Client: My target is a BolA family transcriptional regulator from Haloferacales: MDVSEIESLIEDGIEDAEATVSRPRSYDKNYEDSHFAAVVVSPAFDGKSLVQQHQLVYDSLGEKMTNEVHALEIKTYTPEEYAELEE

My starting binder is this nanobody: QVQLVESGGGLVQAGGSLRLSCGASGTISRLFFMGWYRQASGKQRELVASIFRNGITYYADSVKGRFTISRDNAKNTVYLQMNSLKPEDTAVYYCKAIYIEGFGQRPYWGQGTQVTVSS

Co-folded model of the target and the binder:
Amino acid sequence: MDVSEIESLIEDGIEDAEATVSRPRSYDKNYEDSHFAAVVVSPAFDGKSLVQQHQLVYDSLGEKMTNEVHALEIKTYTPEEYAELEE
Amino acid sequence: QVQLVESGGGLVQAGGSLRLSCGASGTISRLFFMGWYRQASGKQRELVASIFRNGITYYADSVKGRFTISRDNAKNTVYLQMNSLKPEDTAVYYCKAIYIEGFGQRPYWGQGTQVTVSS
């Protein structure tokens, strides 16, 4: 799968979401290219636990989560949380 | 490396308007978030308005209906149109941008521009 395809699935599956997906291990040519990382911002995360927020991301991928995406590292934020983000 | 440069601050009478600009230069990283913050003397810095790449905006309650954030992606510039200014809006205004590189988020701040609203 392409990163843009995963971004689209997440953004389609979660209300007003913006997703940015990358391959954090792309520097290692010998590893599978099915390992991804996602940063997702949505108001739909407000009032949810971290587990619930990540489940929304997994749900948006459906069958592809186990068939085509072997590992997905996730960071989720509400817009307000993201605006307060510090290094 | 990203550098943010604010402009457009100054002294204005209550009821007046100012337009702040924040230009971003530097890396090719995708811009995810840009926002305006302000810090009045003796207070904590607070978010005023923000805009995401997808166009979602947020405004502090104290500025809703008076301030408008907008973005020109071709110029890597965000604007804050401030109308109906009040003495309470007096503060140093800072621009913040968050660029995404891989899994990391890299926030950057401008130097600040003073806005002074006289009664």

How does it sit?

Consultant: The structures and effects here are all computed predictions, not measurements. Numbering each chain sequentially, the binder's Phe32, Phe33, Phe52, Ile98 and Gln105 surround target Tyr82, on a helix near the chain's end. Binder Arg53 and Asn54 engage a strand at target Glu18, while Phe103 of CDR3 lies across two other strands. Each mutant is compared with the reference, the best design so far.

Client: Say we engineer Lys96→Val into the binder. Gain, loss, or no real change in binding?

Consultant: A predicted loss. Lys96, in CDR3, hydrogen-bonds to the backbone of target Ala83 and Leu85. The mutant has no reliable placement, perhaps because valine's short, nonpolar side chain cannot supply those bonds.

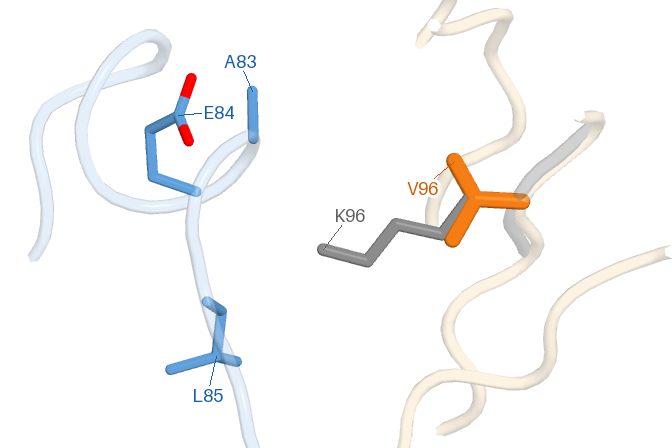
Lys96→Val overlaid on the reference pose near target Ala83 and Leu85, with the old side chain gray, the new orange and target residues blue. Each close-up shows one of several predicted models, with close polar atoms joined by dashes; only those that persist from model to model count as bonds in the text.

Client: Briefly: Phe52→Leu and binding?

Consultant: Predicted to impair it. This CDR2 ring rests against target Val41, Pro79 and Tyr82. With leucine the docking becomes uncertain, suggesting that hydrophobicity alone is insufficient here.

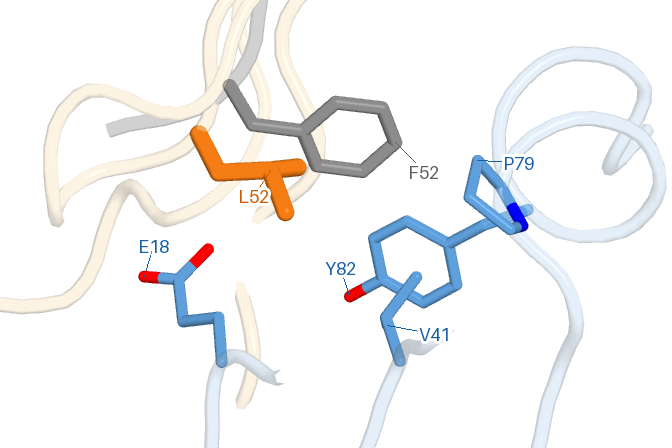
Phe52→Leu beside target Val41, Pro79 and Tyr82.

Client: Judge Arg53→Lys, Ile98→Val and Phe103→Leu together: does binding drop?

Consultant: No, it is predicted to hold steady, so the reference stays. Lys53 still meets target Glu18 but lacks arginine's salt bridge and bonds to Ala19 and Thr20. Val98 only grazes target Tyr82, and Leu103 lets go of Val39. A new hydrogen bond from binder Gln105 to target Tyr82 may partly compensate.

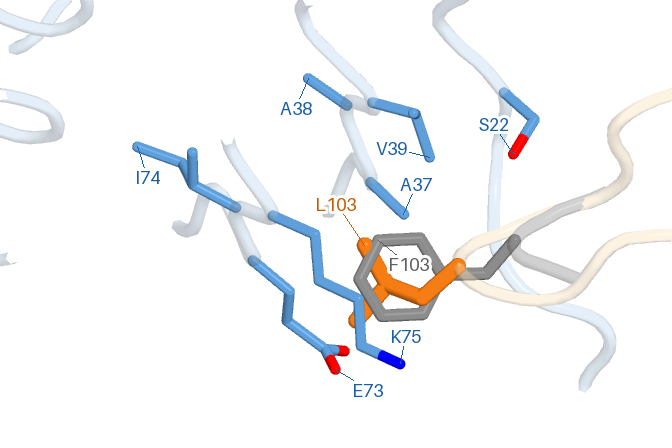
Phe103→Leu beside target Ala37, Val39 and Lys75.

Client: Suppose we introduce Phe33→Pro, Arg53→His and Tyr58→Arg. Gain or loss?

Consultant: A predicted loss, with no convincing arrangement. The mutations remove a ring from target Tyr82 and Ala83, the arginine pairing with Glu18, and a tyrosine skimming Glu80. Their individual costs cannot be separated.

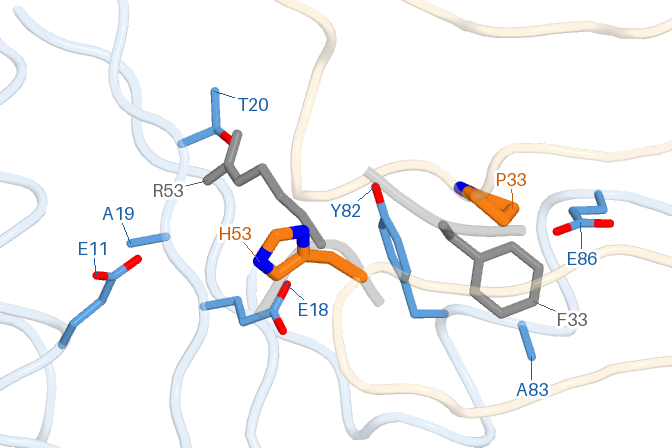
Arg53→His and Phe33→Pro near target Glu18, Tyr82 and Ala83.

Client: In short, Phe33→Tyr and binding?

Consultant: Predicted to improve it, making this the reference. The CDR1 ring still lies against target Tyr82 and Ala83, and binder Gln105 gains a hydrogen bond to target Tyr77. The added hydroxyl has no evident partner, so its role is unexplained.

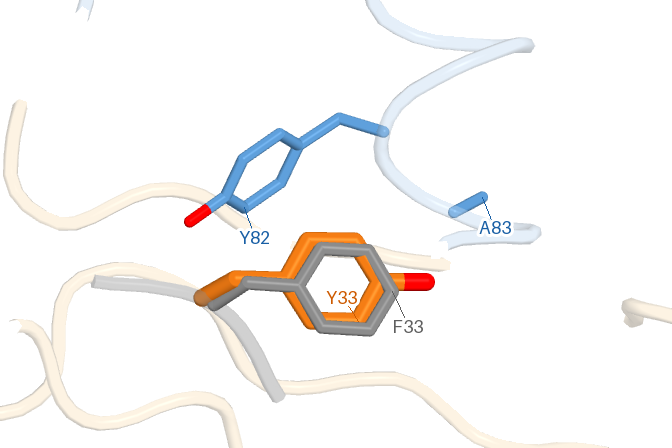
Phe33→Tyr beside target Tyr82 and Ala83.

Client: Does binding drop with Asn54→Tyr?

Consultant: Yes, predicted binding drops. This CDR2 position keeps its contacts with target Glu18 and reaches Glu11, but loses a bond to Ala17's backbone. Despite new backbone bonds nearby, binder Arg53 loses its salt bridge and Lys96 one hydrogen bond. The bulky ring may shift the loop unfavorably.

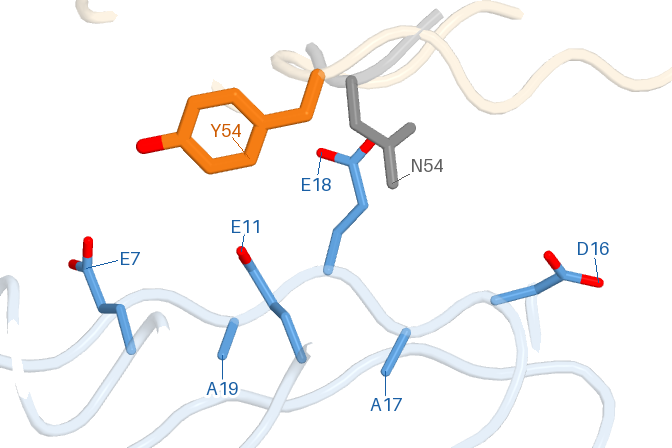
Asn54→Tyr near target Glu11, Ala17 and Glu18.

Client: Say we make Gly102→Glu. Gain, loss, or neither?

Consultant: A large predicted loss. Gly102 only brushes target Ser22, yet the mutant cannot be placed reliably. CDR3 may need glycine's flexibility, or the acidic target may repel the added charge.

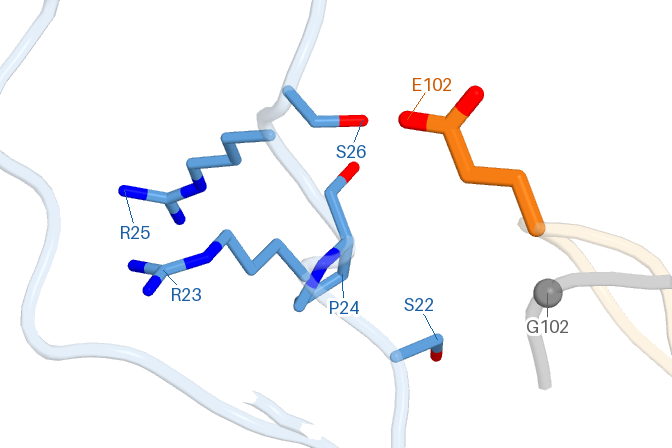
Gly102→Glu near target Ser22 through Ser26.

Client: Briefly: Phe52→Gln, Tyr58→Gln and Lys96→Gly?

Consultant: They sharply impair predicted binding, leaving the pose unresolved. Both rings touching target Pro79 disappear, along with lysine's bonds to Ala83 and Leu85, which probably undermines the hold on that helix from both ends.

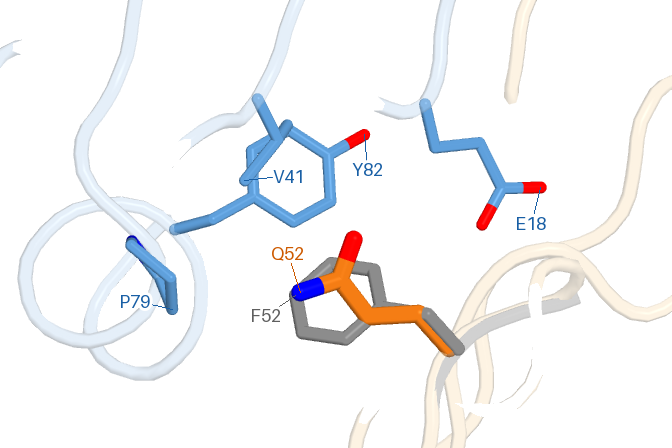
Phe52→Gln overlaid on the reference pose near target Val41, Pro79 and Tyr82.

Client: Judge the Ile56→Asn mutant: does binding drop?

Consultant: No, predicted binding climbs, and this becomes the reference. Isoleucine leans on target Asp16, whereas asparagine hydrogen-bonds to Glu18. A polar amide in CDR2 plausibly suits this acidic edge better than a hydrocarbon does.

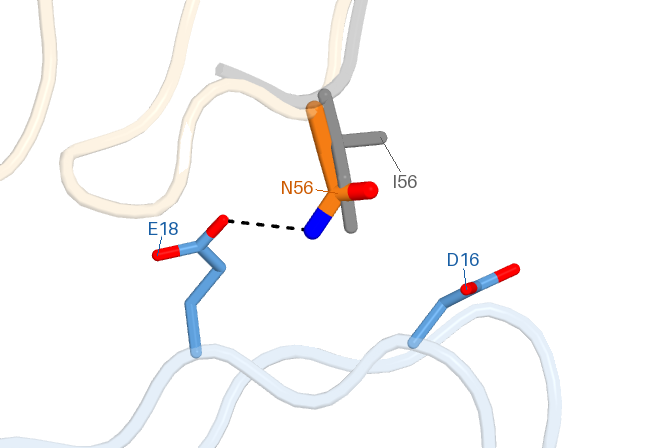
Ile56→Asn beside target Asp16 and Glu18.

Client: Suppose we engineer Phe52→Arg and Tyr58→Ala. Gain or loss?

Consultant: A large predicted loss, without a dependable pose. Arginine would bring charge to the hydrophobic patch of target Val41, Pro79 and Tyr82, and alanine removes a second ring from Pro79. Either could contribute.

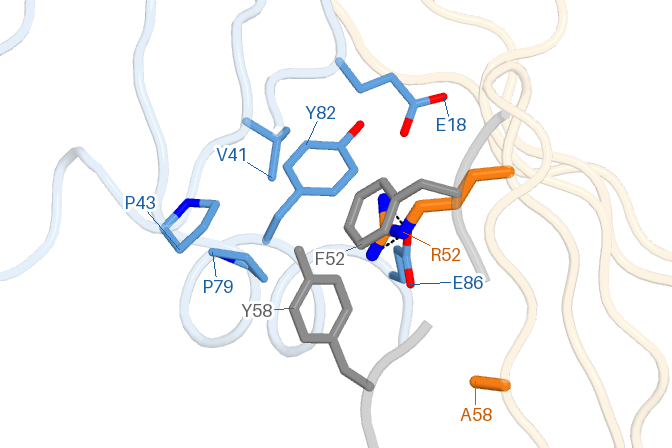
Phe52→Arg and Tyr58→Ala near target Val41, Pro79 and Tyr82.

Client: What do Phe32→Asn, Tyr33→Val and Pro107→Asn do to binding?

Consultant: They are predicted to impair it severely, and no clear docking emerges. Both CDR1 rings flanking target Tyr82 go, as does the proline against Glu87. Lost aromatic packing is a plausible cause, though it is not isolated.

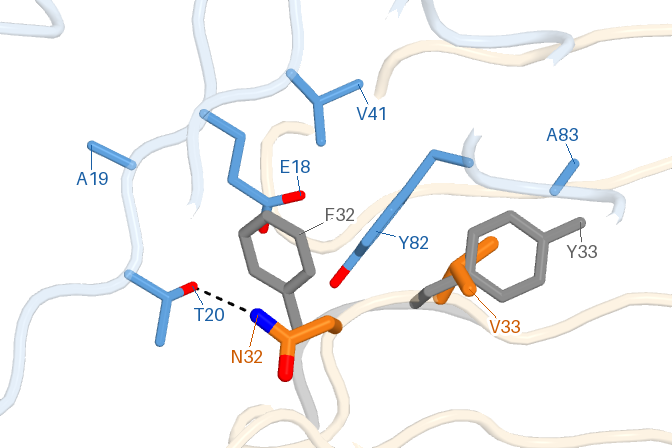
Phe32→Asn and Tyr33→Val near target Val41, Tyr82 and Ala83.

Client: Does binding drop with Ile100→Val, Gln105→Asn and Pro107→Val?

Consultant: No, it is predicted to climb, and all three CDR3 mutations join the reference. Val100 keeps target Thr20 and adds Val39. Asn105 retains the hydrogen bond to target Tyr77, adds one to Tyr82 and touches Leu85. Val107 spreads from target Glu87 onto Leu85 and Glu86. Together they seem to fit more closely.

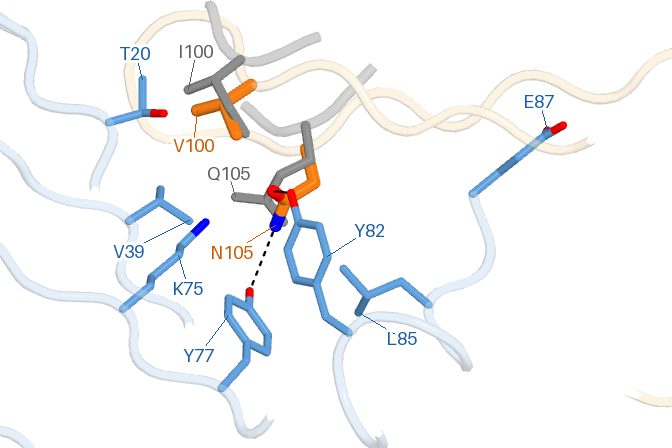
Gln105→Asn and Ile100→Val near target Thr20, Val39, Tyr77 and Tyr82.

Client: Say we add Tyr33→Trp, Phe52→Trp and Arg53→Leu. Gain, loss, or no real change?

Consultant: A large predicted loss. Both tryptophans keep their predecessors' partners, but Leu53 hardly reaches target Glu18 and lacks arginine's bonds to Ala19 and Thr20. Binder Tyr58 also leaves target Pro79. Lost polar contacts, oversized rings or both could be responsible.

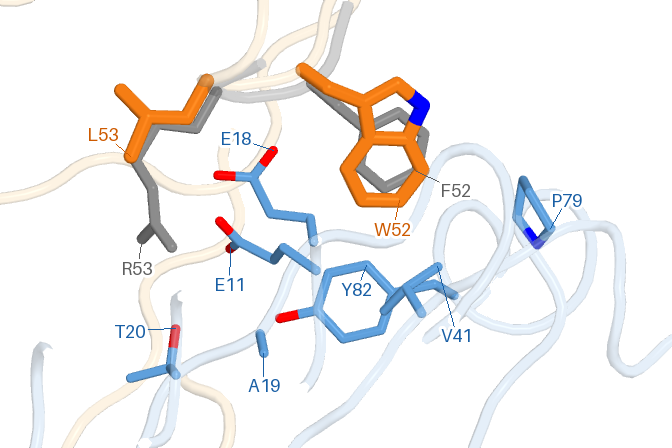
Phe52→Trp and Arg53→Leu near target Glu18, Val41 and Tyr82.

Client: Briefly: Phe52→His and binding?

Consultant: Predicted to impair it. Histidine keeps target Pro79 and hydrogen-bonds to Glu18, but gives up Val41 and Tyr82, while binder Arg53 loses its salt bridge. One polar bond apparently cannot replace phenylalanine's packing.

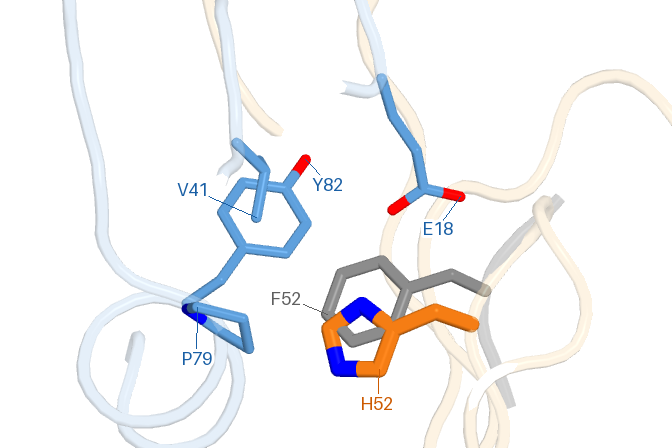
Phe52→His beside target Glu18, Val41, Pro79 and Tyr82.

Client: Judge Glu101→Asp with Phe103→Leu: does binding drop?

Consultant: No, predicted binding rises, and both enter the reference. Position 101 has no stable contact before or after. Leu103 stays on target Ala37, Ala38, Glu73 and Lys75 but loses Ile74 and a backbone bond. Binder Asn56 gains a bond to target Asp16's backbone, while binder Arg53 releases target Glu18. These exchanges do not clearly explain the gain.

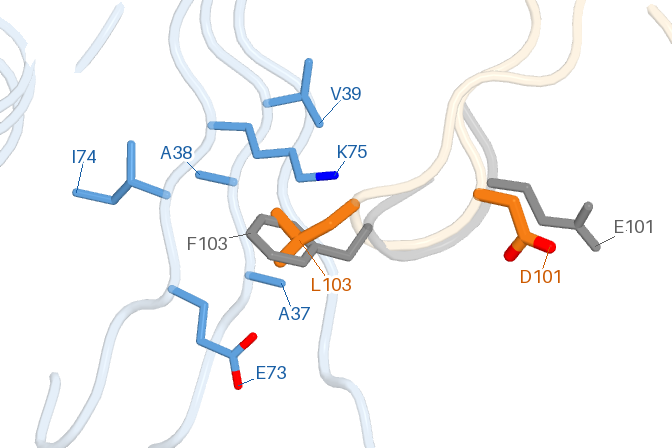
Phe103→Leu and Glu101→Asp, with target Ala37, Glu73 and Lys75.

Client: Suppose we introduce Phe52→Arg, Ile98→Trp and Val107→Tyr. Gain or loss?

Consultant: A large predicted loss, with no trustworthy placement. In the reference, Phe52 and Ile98 flank target Tyr82, and Val107 meets target Glu86 and Glu87. Added charge and bulk may disrupt that fit.

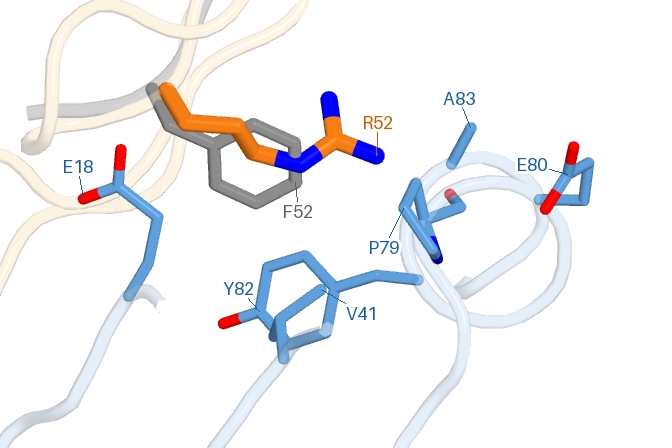
Phe52→Arg overlaid on the reference pose near target Val41, Pro79 and Tyr82.

Client: In short, Ser29→Asp, Arg30→Ile and Asn54→Gly?

Consultant: They improve predicted binding and become part of the reference. Neither CDR1 position has a lasting contact before or after. Gly54 gives up asparagine's bond to target Glu11 but keeps the backbone bond to Glu18, and binder Gly55 adds another. Glycine may help CDR2 settle against the strand, though the other mutations could contribute.

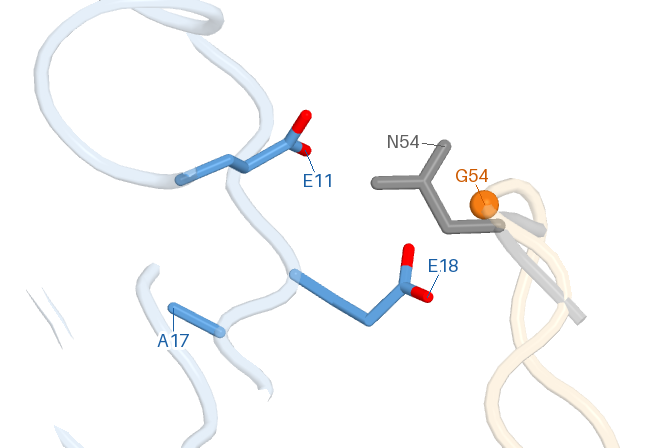
Asn54→Gly near target Glu11, Ala17 and Glu18.

Client: Which design is best overall?

Consultant: That latest reference: QVQLVESGGGLVQAGGSLRLSCGASGTIDILFYMGWYRQASGKQRELVASIFRGGNTYYADSVKGRFTISRDNAKNTVYLQMNSLKPEDTAVYYCKAIYVDGLGNRVYWGQGTQVTVSS

It carries Ser29→Asp, Arg30→Ile, Phe33→Tyr, Asn54→Gly, Ile56→Asn, Ile100→Val, Glu101→Asp, Phe103→Leu, Gln105→Asn and Pro107→Val. Its interface is confidently modelled, and its predicted binding is far better than the starting design's.

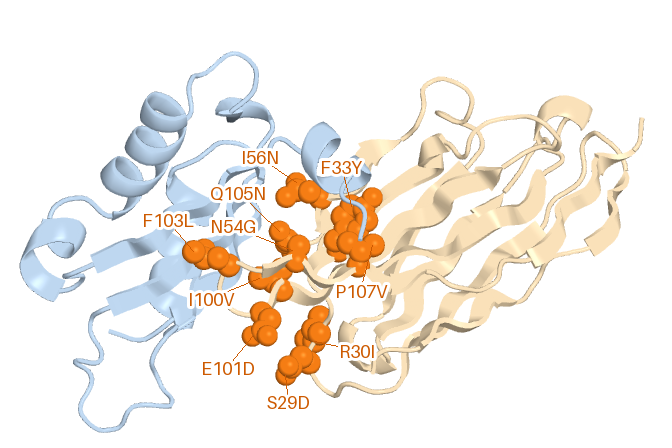
The whole final complex, with the target pale blue, the binder pale orange and side chains that differ from the start as orange spheres.

Client: What does this target want from a binder?

Consultant: The predictions favor a hydrophobic cluster around target Tyr82, built from binder Phe32, Tyr33, Phe52 and Ile98, with Lys96 bonding to the backbone of target Ala83 and Leu85. Near target Glu18, they favor CDR2 backbone bonds and polar Asn56. Glycine at binder position 54, small hydrophobic residues at 100 and 107, leucine at 103 and asparagine at 105 all feature in gains, though only in combinations. The salt bridge to target Glu18 appears dispensable.

On the binder, they argue against tyrosine at 54, glutamate at 102, removing Lys96 and, most consistently, replacing Phe52: every mutant that changes it fares worse.